Q: The target is a DUF4864 domain-containing protein from Rhodobacterales, possibly a single domain of it: MRLIPALLLTLTLALPRPVWAEPEAVKQVIRDQIAAFQVDDFTTAFGYATDKIQGLFGTPQNFGQMVQRGYPMVWRPTALTFLSTKDHPGGVVQSIEVQDRKGRRYVLDYLVLDTDAGWRIDGVFLRPPSDVGV

The starting design is a 91-residue minibinder: QEKIPLNDETREVLVDILLQLIFFLLTGFIDDERKKYFKNQLKVYDEDDVIKDFKEVYKEMANYDEDDESQKDKKKLYEKLLEQLKEILNQ

Modelled complex:
């Protein structure tokens, strides 16, 4: 007869997030926003933007229209590669490379802030086209 | 100075440039290289056409109605972005 109901694991401590998980959390927010764009879920994609960006565009529809017109390479990319992560006041700048359906490559800088609601995208900057180096 | 006349095709190009410029200005991540790039893209258009279409792109992007007095924050932002556009055109 075994009598061991010693439930010693009832105290699972809520550990603080490791500082080293921040780059993966930022990358995941960008992946999730782009995944939402891929299926035209602009409500979900809008939710990954900061309150500042949401307040300006007012609605997911206006936000989605801006992305479709001005930044179609992040609306429907065929490839996504994470590049450098650099410190920025209040967050990070995460560089990415995307490929469109014609095989053209674009480099973008995502400004991602550490907000009370989690990591949120505060800006996306398309780098100028550069000539292909030799 | 020869300027590009607006037709359906050249206006579509101008609108795309202005949309990207507003997004650049809006985020506050401003660098001189990108400002020079936008000046070079815009200098071939008549300045009055650029300013007119800049307003129309902002109005569509932000759902801004300039006659709606409740949209004071959108109006203030538009005026700031317009000032920045004029600085780019005149640098």
């Amino acid at each position: 007869m075994r009598l061991i109901p010693a439930l010693l694991l009832t105290l699972t401590l809520a550990l603080p997030r490791p500082v080293w998980a921040e780059p993966e959390a930022v990358k995941q927010v960008i992946r999730d926003q782009i995944a939402a764009f891929q299926v035209d879920d602009f409500t979900t994609a809008f939710g990954y933007a900061t309150d500042k960006i949401q307040g300006l565009f007012g609605t997911p529809q206006n936000f989605g229209q801006m992305v479709q017109r001005g930044y179609p390479m992040v609306w429907r990319p065929t490839a996504l590669t994470f590049l450098s992560t650099k410190d920025h006041p209040g967050g990070v700048v995460q560089s990415i490379e995307v490929q469109d359906r014609k095989g053209r490559r674009y480099v973008l800088d995502y400004l991602v802030l550490d907000t009370d609601a989690g990591w949120r995208i505060d800006g996306v900057f398309l780098r100028p086209p550069s000539d292909v180096g030799v | 100075q020869e300027k590009i006349p607006l037709n359906d095709e050249t206006r579509e190009v101008l609108v795309d440039i202005l949309l990207q410029l507003i997004f650049f200005l809006l985020t506050g991540f401003i660098d001189d290289e990108r400002k020079k790039y936008f000046k070079n893209q815009l200098k071939v258009y008549d300045e009055d056409d650029v300013i007119k279409d800049f307003k129309e792109v902002y109005k569509e992007m932000a759902n801004y109605d300039e006659d709606d007095e409740s949209q004071k924050d959108k109006k203030k932002l538009y005026e700031k972005l317009l000032e920045q556009l004029k600085e780019i055109l005149n640098q």

Where do they meet?

A: The target site has a helical side, including K52, I53, L56, F57, M66, R69 and G70, and a strand side, including V93, D109, L111 and D122 through L126. Its loops contribute Y71 and P128. The binder docks mainly through L19, Q20, F23, L26 and T27 in helix 1, helped by Y37 in helix 2 and E60 and M61 in helix 3. All structures and effects on binding here are computed predictions, not laboratory measurements.

Q: The starting design is the running best for now. Its T27 rests against target G123. Is T27N predicted to strengthen or weaken binding?

A: To weaken it greatly. The variant has no reliable docked position, so its contacts cannot explain why. Threonine's compact, branched shape may suit this spot better than a more polar amide.

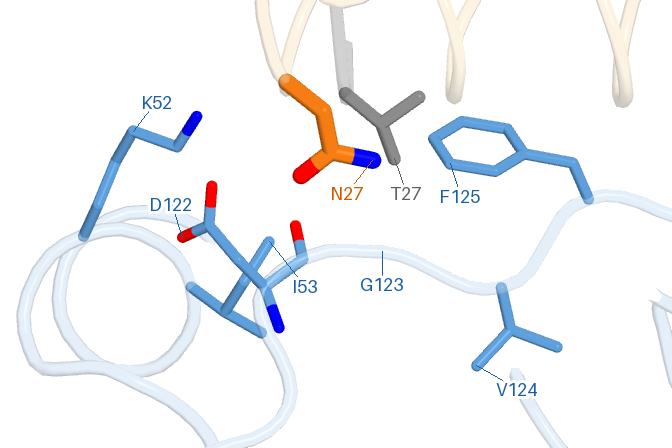
T27N near target I53 and G123, with the old side chain gray, the new one orange and target residues blue. In every panel, a dashed line is a polar contact in that particular model; some don't hold up in repeat predictions, and the text doesn't count them.

Q: Binder F23 touches target Y71, and binder Y37 touches target P128. Is F23Y/Y37M expected to keep, gain or lose binding?

A: It is expected to lose a great deal, and no convincing complex emerges. One ring gains a hydroxyl while another is removed, so neither mutation can be blamed alone.

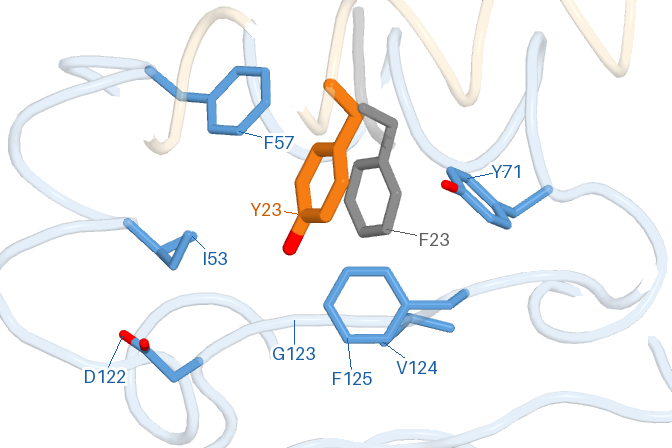
F23Y with target I53, F57, Y71 and V124.

Q: Binder R34, in helix 2, has no consistent target contact. Should R34E go into affinity maturation?

A: No; it is predicted to undermine binding severely. Its placement is uncertain, and the contacts offer no explanation. Reversing the charge might be unfavorable near acidic target residues such as D109.

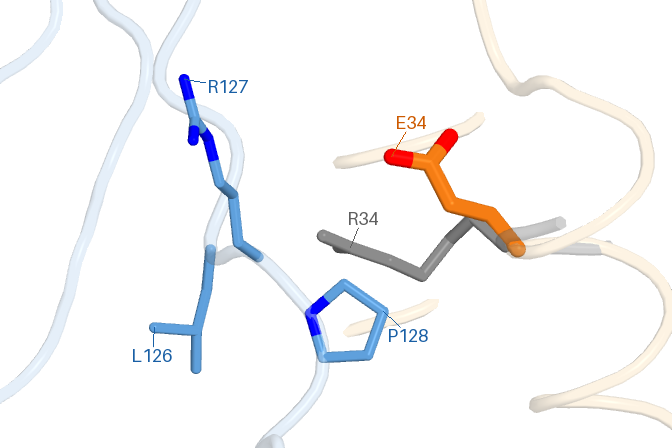
R34E laid onto the earlier design's pose, beside target L126, R127 and P128.

Q: T27H/R34V replaces the threonine against target G123 and that same unengaged arginine. Which way does predicted binding move?

A: Sharply downward, again without a dependable pose. Histidine may be too bulky there and valine is a poor helix former, but their effects cannot be separated.

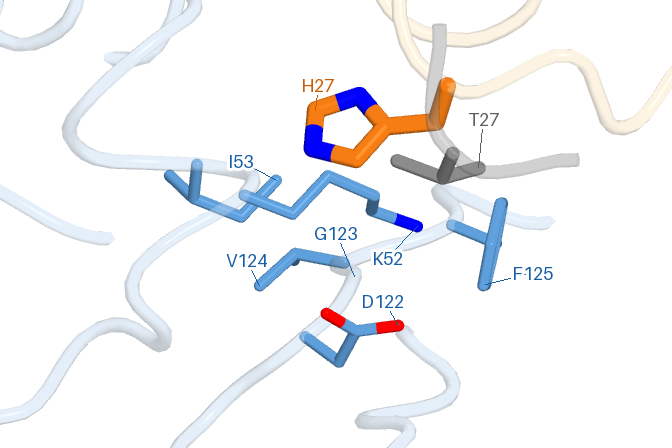
T27H with target K52, I53 and G123.

Q: Binder F24, in helix 1, only grazes target F125. Gain, loss or no change from F24N?

A: A large predicted gain, making this the running best. N24 hydrogen-bonds to the backbone of target V124. Binder T27 gains a backbone hydrogen bond to target K52 and packing against target I53, while binder F29 reaches target D109. The smaller side chain probably lets the helix settle against the strand, where an amide can pair with exposed backbone.

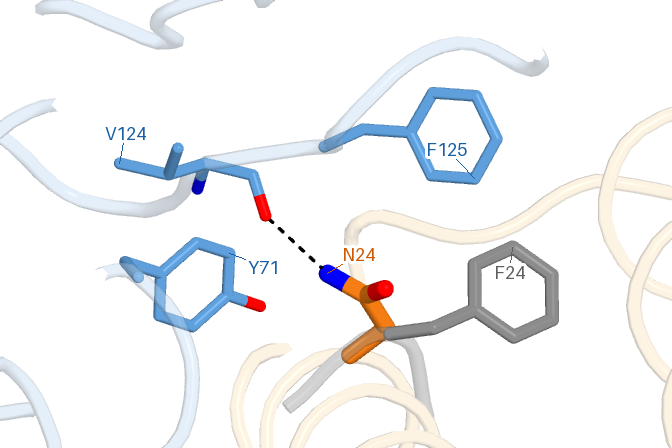
F24N with target Y71, V124 and F125.

Q: Binder F29, in a loop, now lies against target V93, D109, L111, G123, V124 and F125. Is F29D predicted to strengthen or weaken binding?

A: To weaken it greatly. D29 finds no lasting contact. Binder N24 trades its hydrogen bond for packing on target F125, which binder Y37 and F38 no longer touch. A short, charged side chain presumably cannot replace a ring on this largely hydrophobic patch.

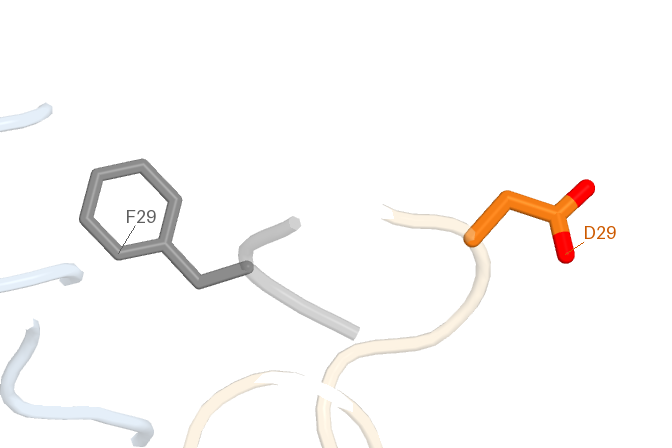
F29D, with the old binder laid onto the new pose and no target residue near enough to draw.

Q: Binder D16, in helix 1, forms a salt bridge with target R69. Is D16A expected to keep, gain or lose binding?

A: It is expected to gain, and joins F24N in the running best. A16 only brushes target R69 and G70, so the contacts do not explain the improvement. Alanine favors a helix more than aspartate does, which may outweigh the lost salt bridge.

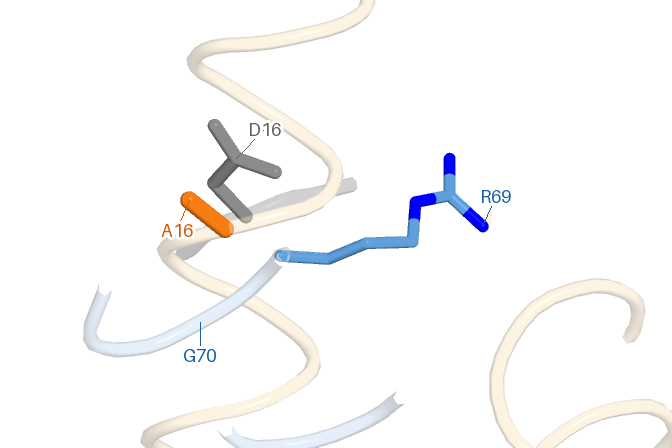
D16A beside target R69 and G70.

Q: Binder Q20 hydrogen-bonds to the backbone of target G70 and touches target Y71, while binder F29 covers the strand patch. Should Q20W/F29Q be carried forward?

A: No; modelled binding is far worse, with no trustworthy pose. Losing either the amide's hydrogen bond or the ring's packing could be responsible.

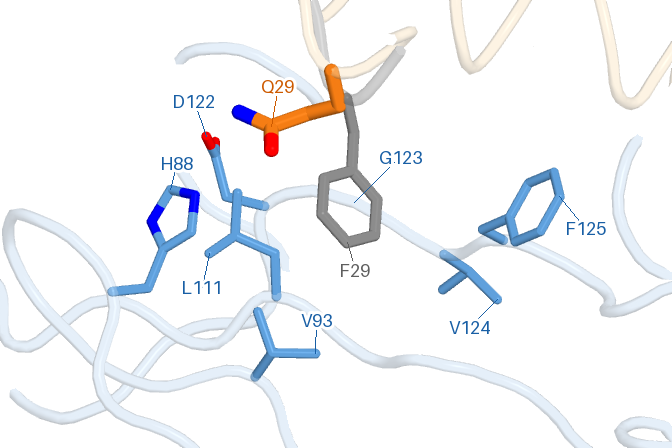
F29Q laid onto the earlier design's pose, among target V93, L111 and F125.

Q: Binder L19 contacts target R69 and G70, and binder Y37 contacts target F125 and P128. In which direction does L19P/Y37H shift binding?

A: Downward, in the prediction. Both new residues keep those partners, and binder Q20 adds packing on target G70, but binder E12 loses its salt bridge to target R69. Proline may strain helix 1, though the histidine could also contribute.

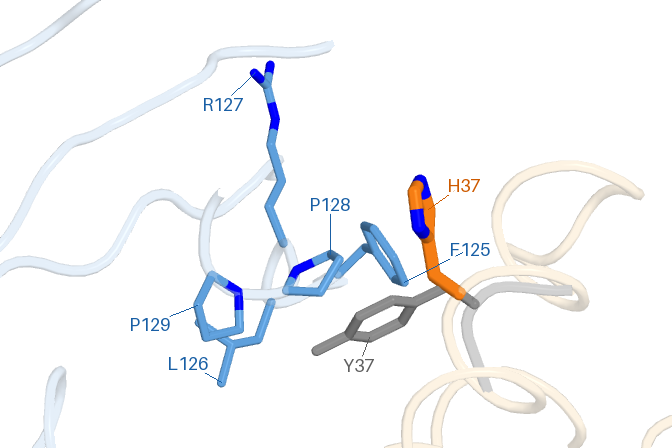
Y37H beside target F125 and P128.

Q: Binder N24 hydrogen-bonds to the backbone of target V124. Gain, loss or no change from N24W?

A: A large predicted loss. W24 leans on target F125 without that bond, and binder T27 loses its hold on target K52 and I53. Binder F23 also leaves target M66, and new contacts with target H88 and L56 do not compensate. Like the original phenylalanine, a big ring seems to keep the helix from seating.

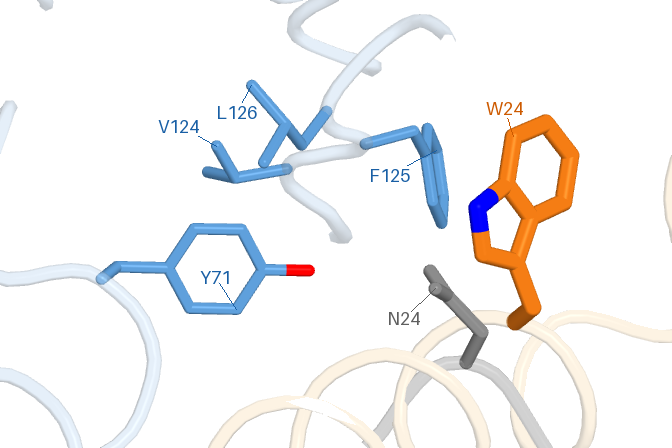
N24W with target Y71, V124 and F125.

Q: Binder E60 makes a salt bridge with target R69. Is E60D predicted to strengthen or weaken binding?

A: Neither; predicted binding stays about the same, and the running best keeps E60. The shorter aspartate hardly reaches the arginine, suggesting that this bridge contributes little.

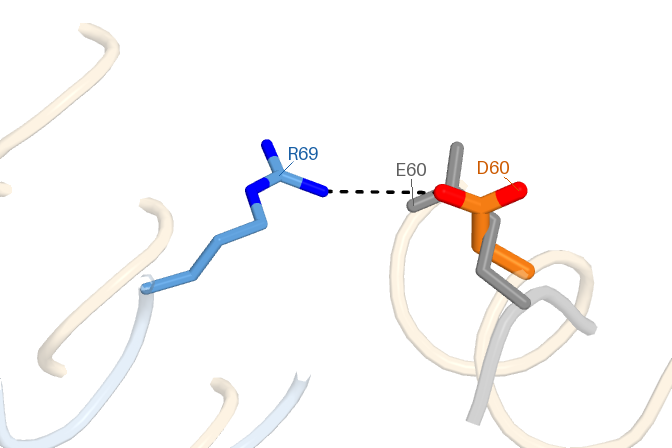
E60D beside target R69.

Q: Binder F23 sits among target I53, F57, M66, Y71, G123 and V124. Is F23L expected to keep, gain or lose binding?

A: It is expected to keep it, though the running best retains F23. Of those target partners, leucine touches only F57 and Y71. Binder N24 and T27 lose their hydrogen bonds, while binder L19, L26 and M61 find new packing that may compensate. This hints that asparagine's advantage at position 24 lies partly in its size.

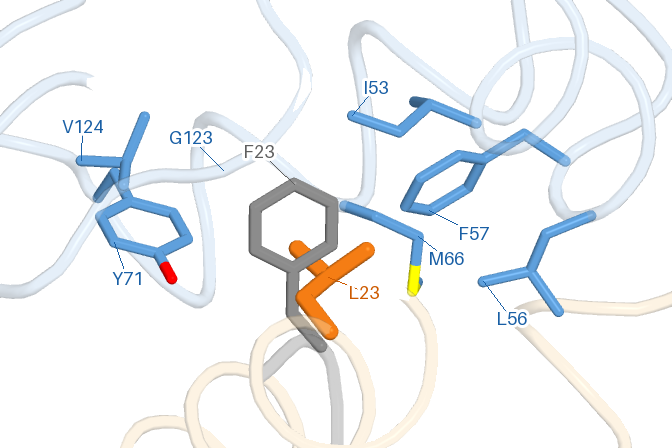
F23L among target I53, F57, M66 and Y71.

Q: Binder E12, in helix 1, also pairs with target R69. Should E12Q go into affinity maturation?

A: It is optional; computed binding is about unchanged, and the mutation is left out. Q12 makes no persistent contact, so this salt bridge also looks dispensable.

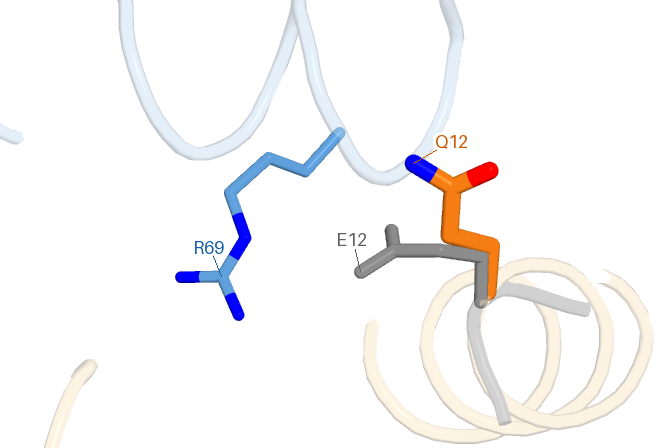
E12Q with target R69.

Q: F29K replaces the binder ring lying on target V93, L111 and their strand neighbors. Which way does predicted binding go?

A: Steeply downward. K29 has no stable partner, binder Y37 and F38 leave target F125, and binder T27 loses its hydrogen bond. A new bond from binder R34 to the backbone of target L126 does not rescue it. With both charges faring badly, the patch probably needs hydrophobic bulk.

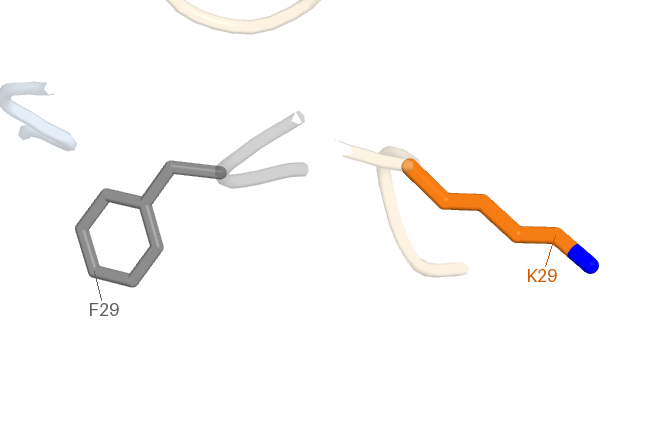
F29K, with the old binder laid onto the new pose and no target residue close enough to show.

Q: Binder L19 still touches target R69 and G70, and binder Y37 target F125 and P128. Gain, loss or no change from L19Y/Y37A?

A: A predicted gain, and both mutations enter the running best. Y19 lies against target M66 and R69, A37 retains target P128, and binder Q20 adds packing on target G70. Two salt bridges disappear, binder E12 to target R69 and binder R34 to target D109. Tyrosine's broad face may suit the methionine and arginine, but neither mutation can take sole credit.

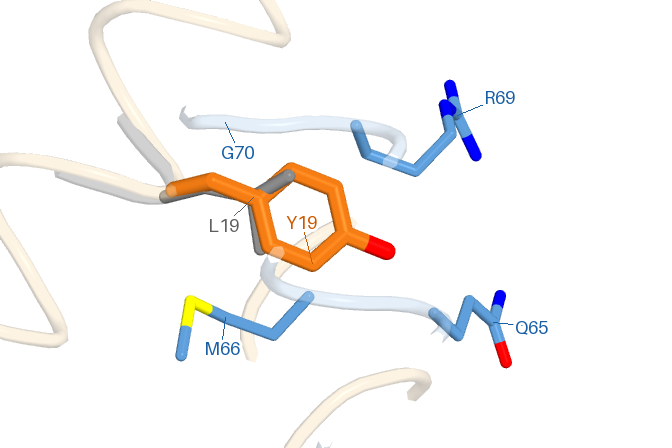
L19Y with target Q65, M66, R69 and G70.

Q: Binder R34 now rests on target F125. Is R34Q predicted to strengthen or weaken binding?

A: Neither; predicted binding holds about level, and R34 stays. Glutamine touches the same ring, so a positive charge seems unnecessary in this design.

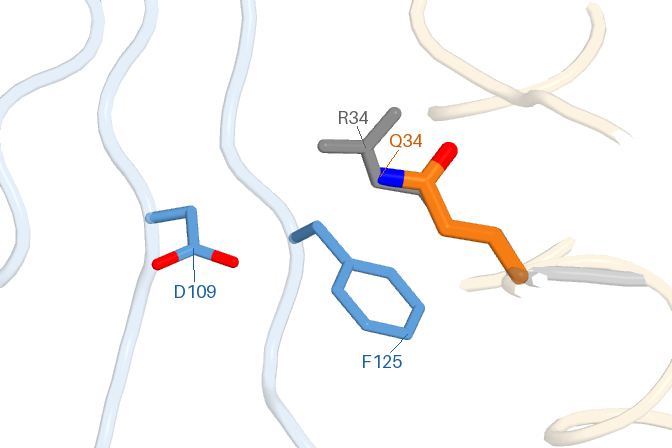
R34Q near target D109 and F125.

Q: Binder N24 still bonds to the backbone of target V124. Is N24Y expected to keep, gain or lose binding?

A: It is expected to lose heavily. Y24 packs against target F125 instead. Binder T27 shifts from target K52 and I53 to target G123, and binder L26 takes over the backbone bond to the lysine. As with phenylalanine and tryptophan, the ring probably crowds the helix out of its preferred position.

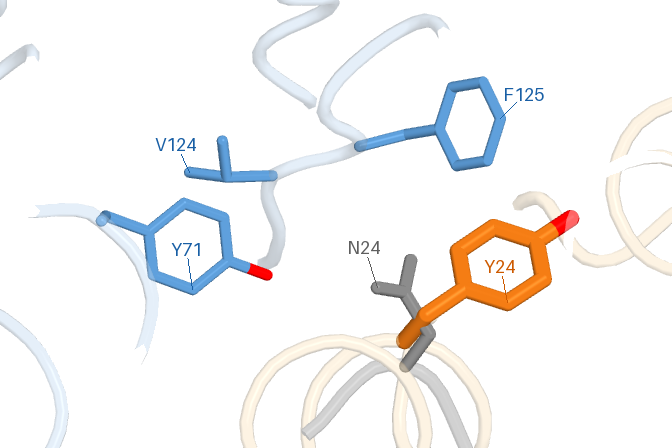
N24Y with target Y71, V124 and F125.

Q: Binder R34 touches target F125, while binder M61 touches target F57 and makes a backbone hydrogen bond to target N62. Should R34Q/M61I be carried forward?

A: It is optional; modelled binding is much the same, and the running best stands. Both positions keep their contacts. Isoleucine presumably supplies similar hydrophobic surface, and a backbone bond needs no particular side chain.

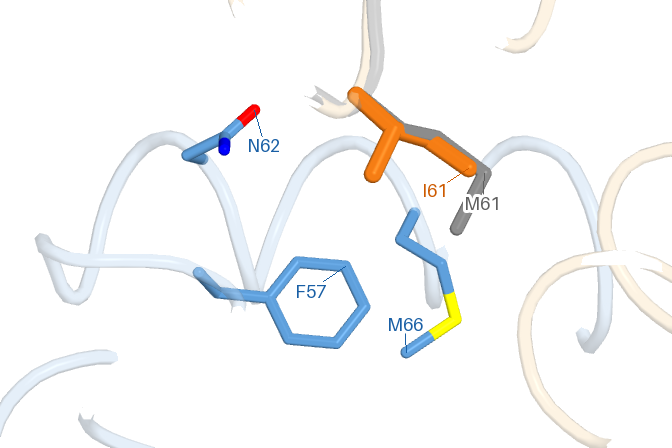
M61I beside target F57, N62 and M66.

Q: Binder F23 remains surrounded by target I53, F57, M66, Y71, G123 and V124. In which direction does F23Y alone move binding?

A: No clear change is predicted, so F23 stays. Tyrosine keeps all those contacts, and binder N24 gains a hydrogen bond to target Y71. The hydroxyl appears tolerated here. That does not prove Y37M caused the loss with F23Y/Y37M, which was made in a different background.

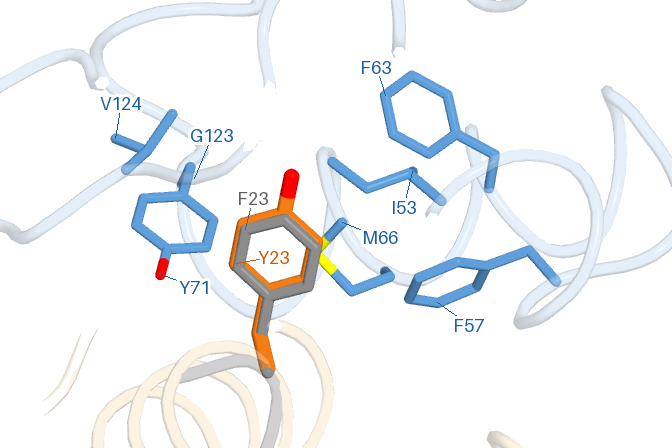
F23Y among target I53, F57, M66 and Y71.

Q: Which design ranks best overall?

A: D16A/L19Y/F24N/Y37A, which has a confidently modelled interface and is predicted to bind far better than the start: QEKIPLNDETREVLVAILYQLIFNLLTGFIDDERKKAFKNQLKVYDEDDVIKDFKEVYKEMANYDEDDESQKDKKKLYEKLLEQLKEILNQ

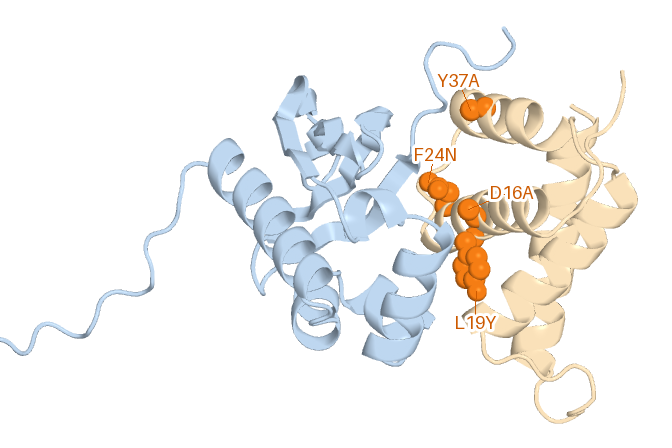
The whole final complex, with the target pale blue, the binder pale orange and side chains that differ from the start as orange spheres.

Q: What does this target want from a binder?

A: The predictions favor a closely seated helix 1 and hydrophobic anchors. Binder F29 covers the target's strand patch around V93, L111 and F125. Binder position 23 sits against target F57 and Y71, accepting phenylalanine, tyrosine or leucine. Compact side chains are favored at binder positions 24 and 27: asparagine facing the backbone of target V124, and threonine against target I53. Binder Q20 supplies another hydrogen bond, to the backbone of target G70.

Around this core, the predictions favor binder A16, and Y19 together with A37, while individual salt bridges to target R69 seem to matter little. They argue against aromatic rings at binder position 24, charges at 29 and asparagine at 27. Glutamate at 34 is disfavored in the starting design, and proline within helix 1 is suspect, though it appears only alongside another mutation.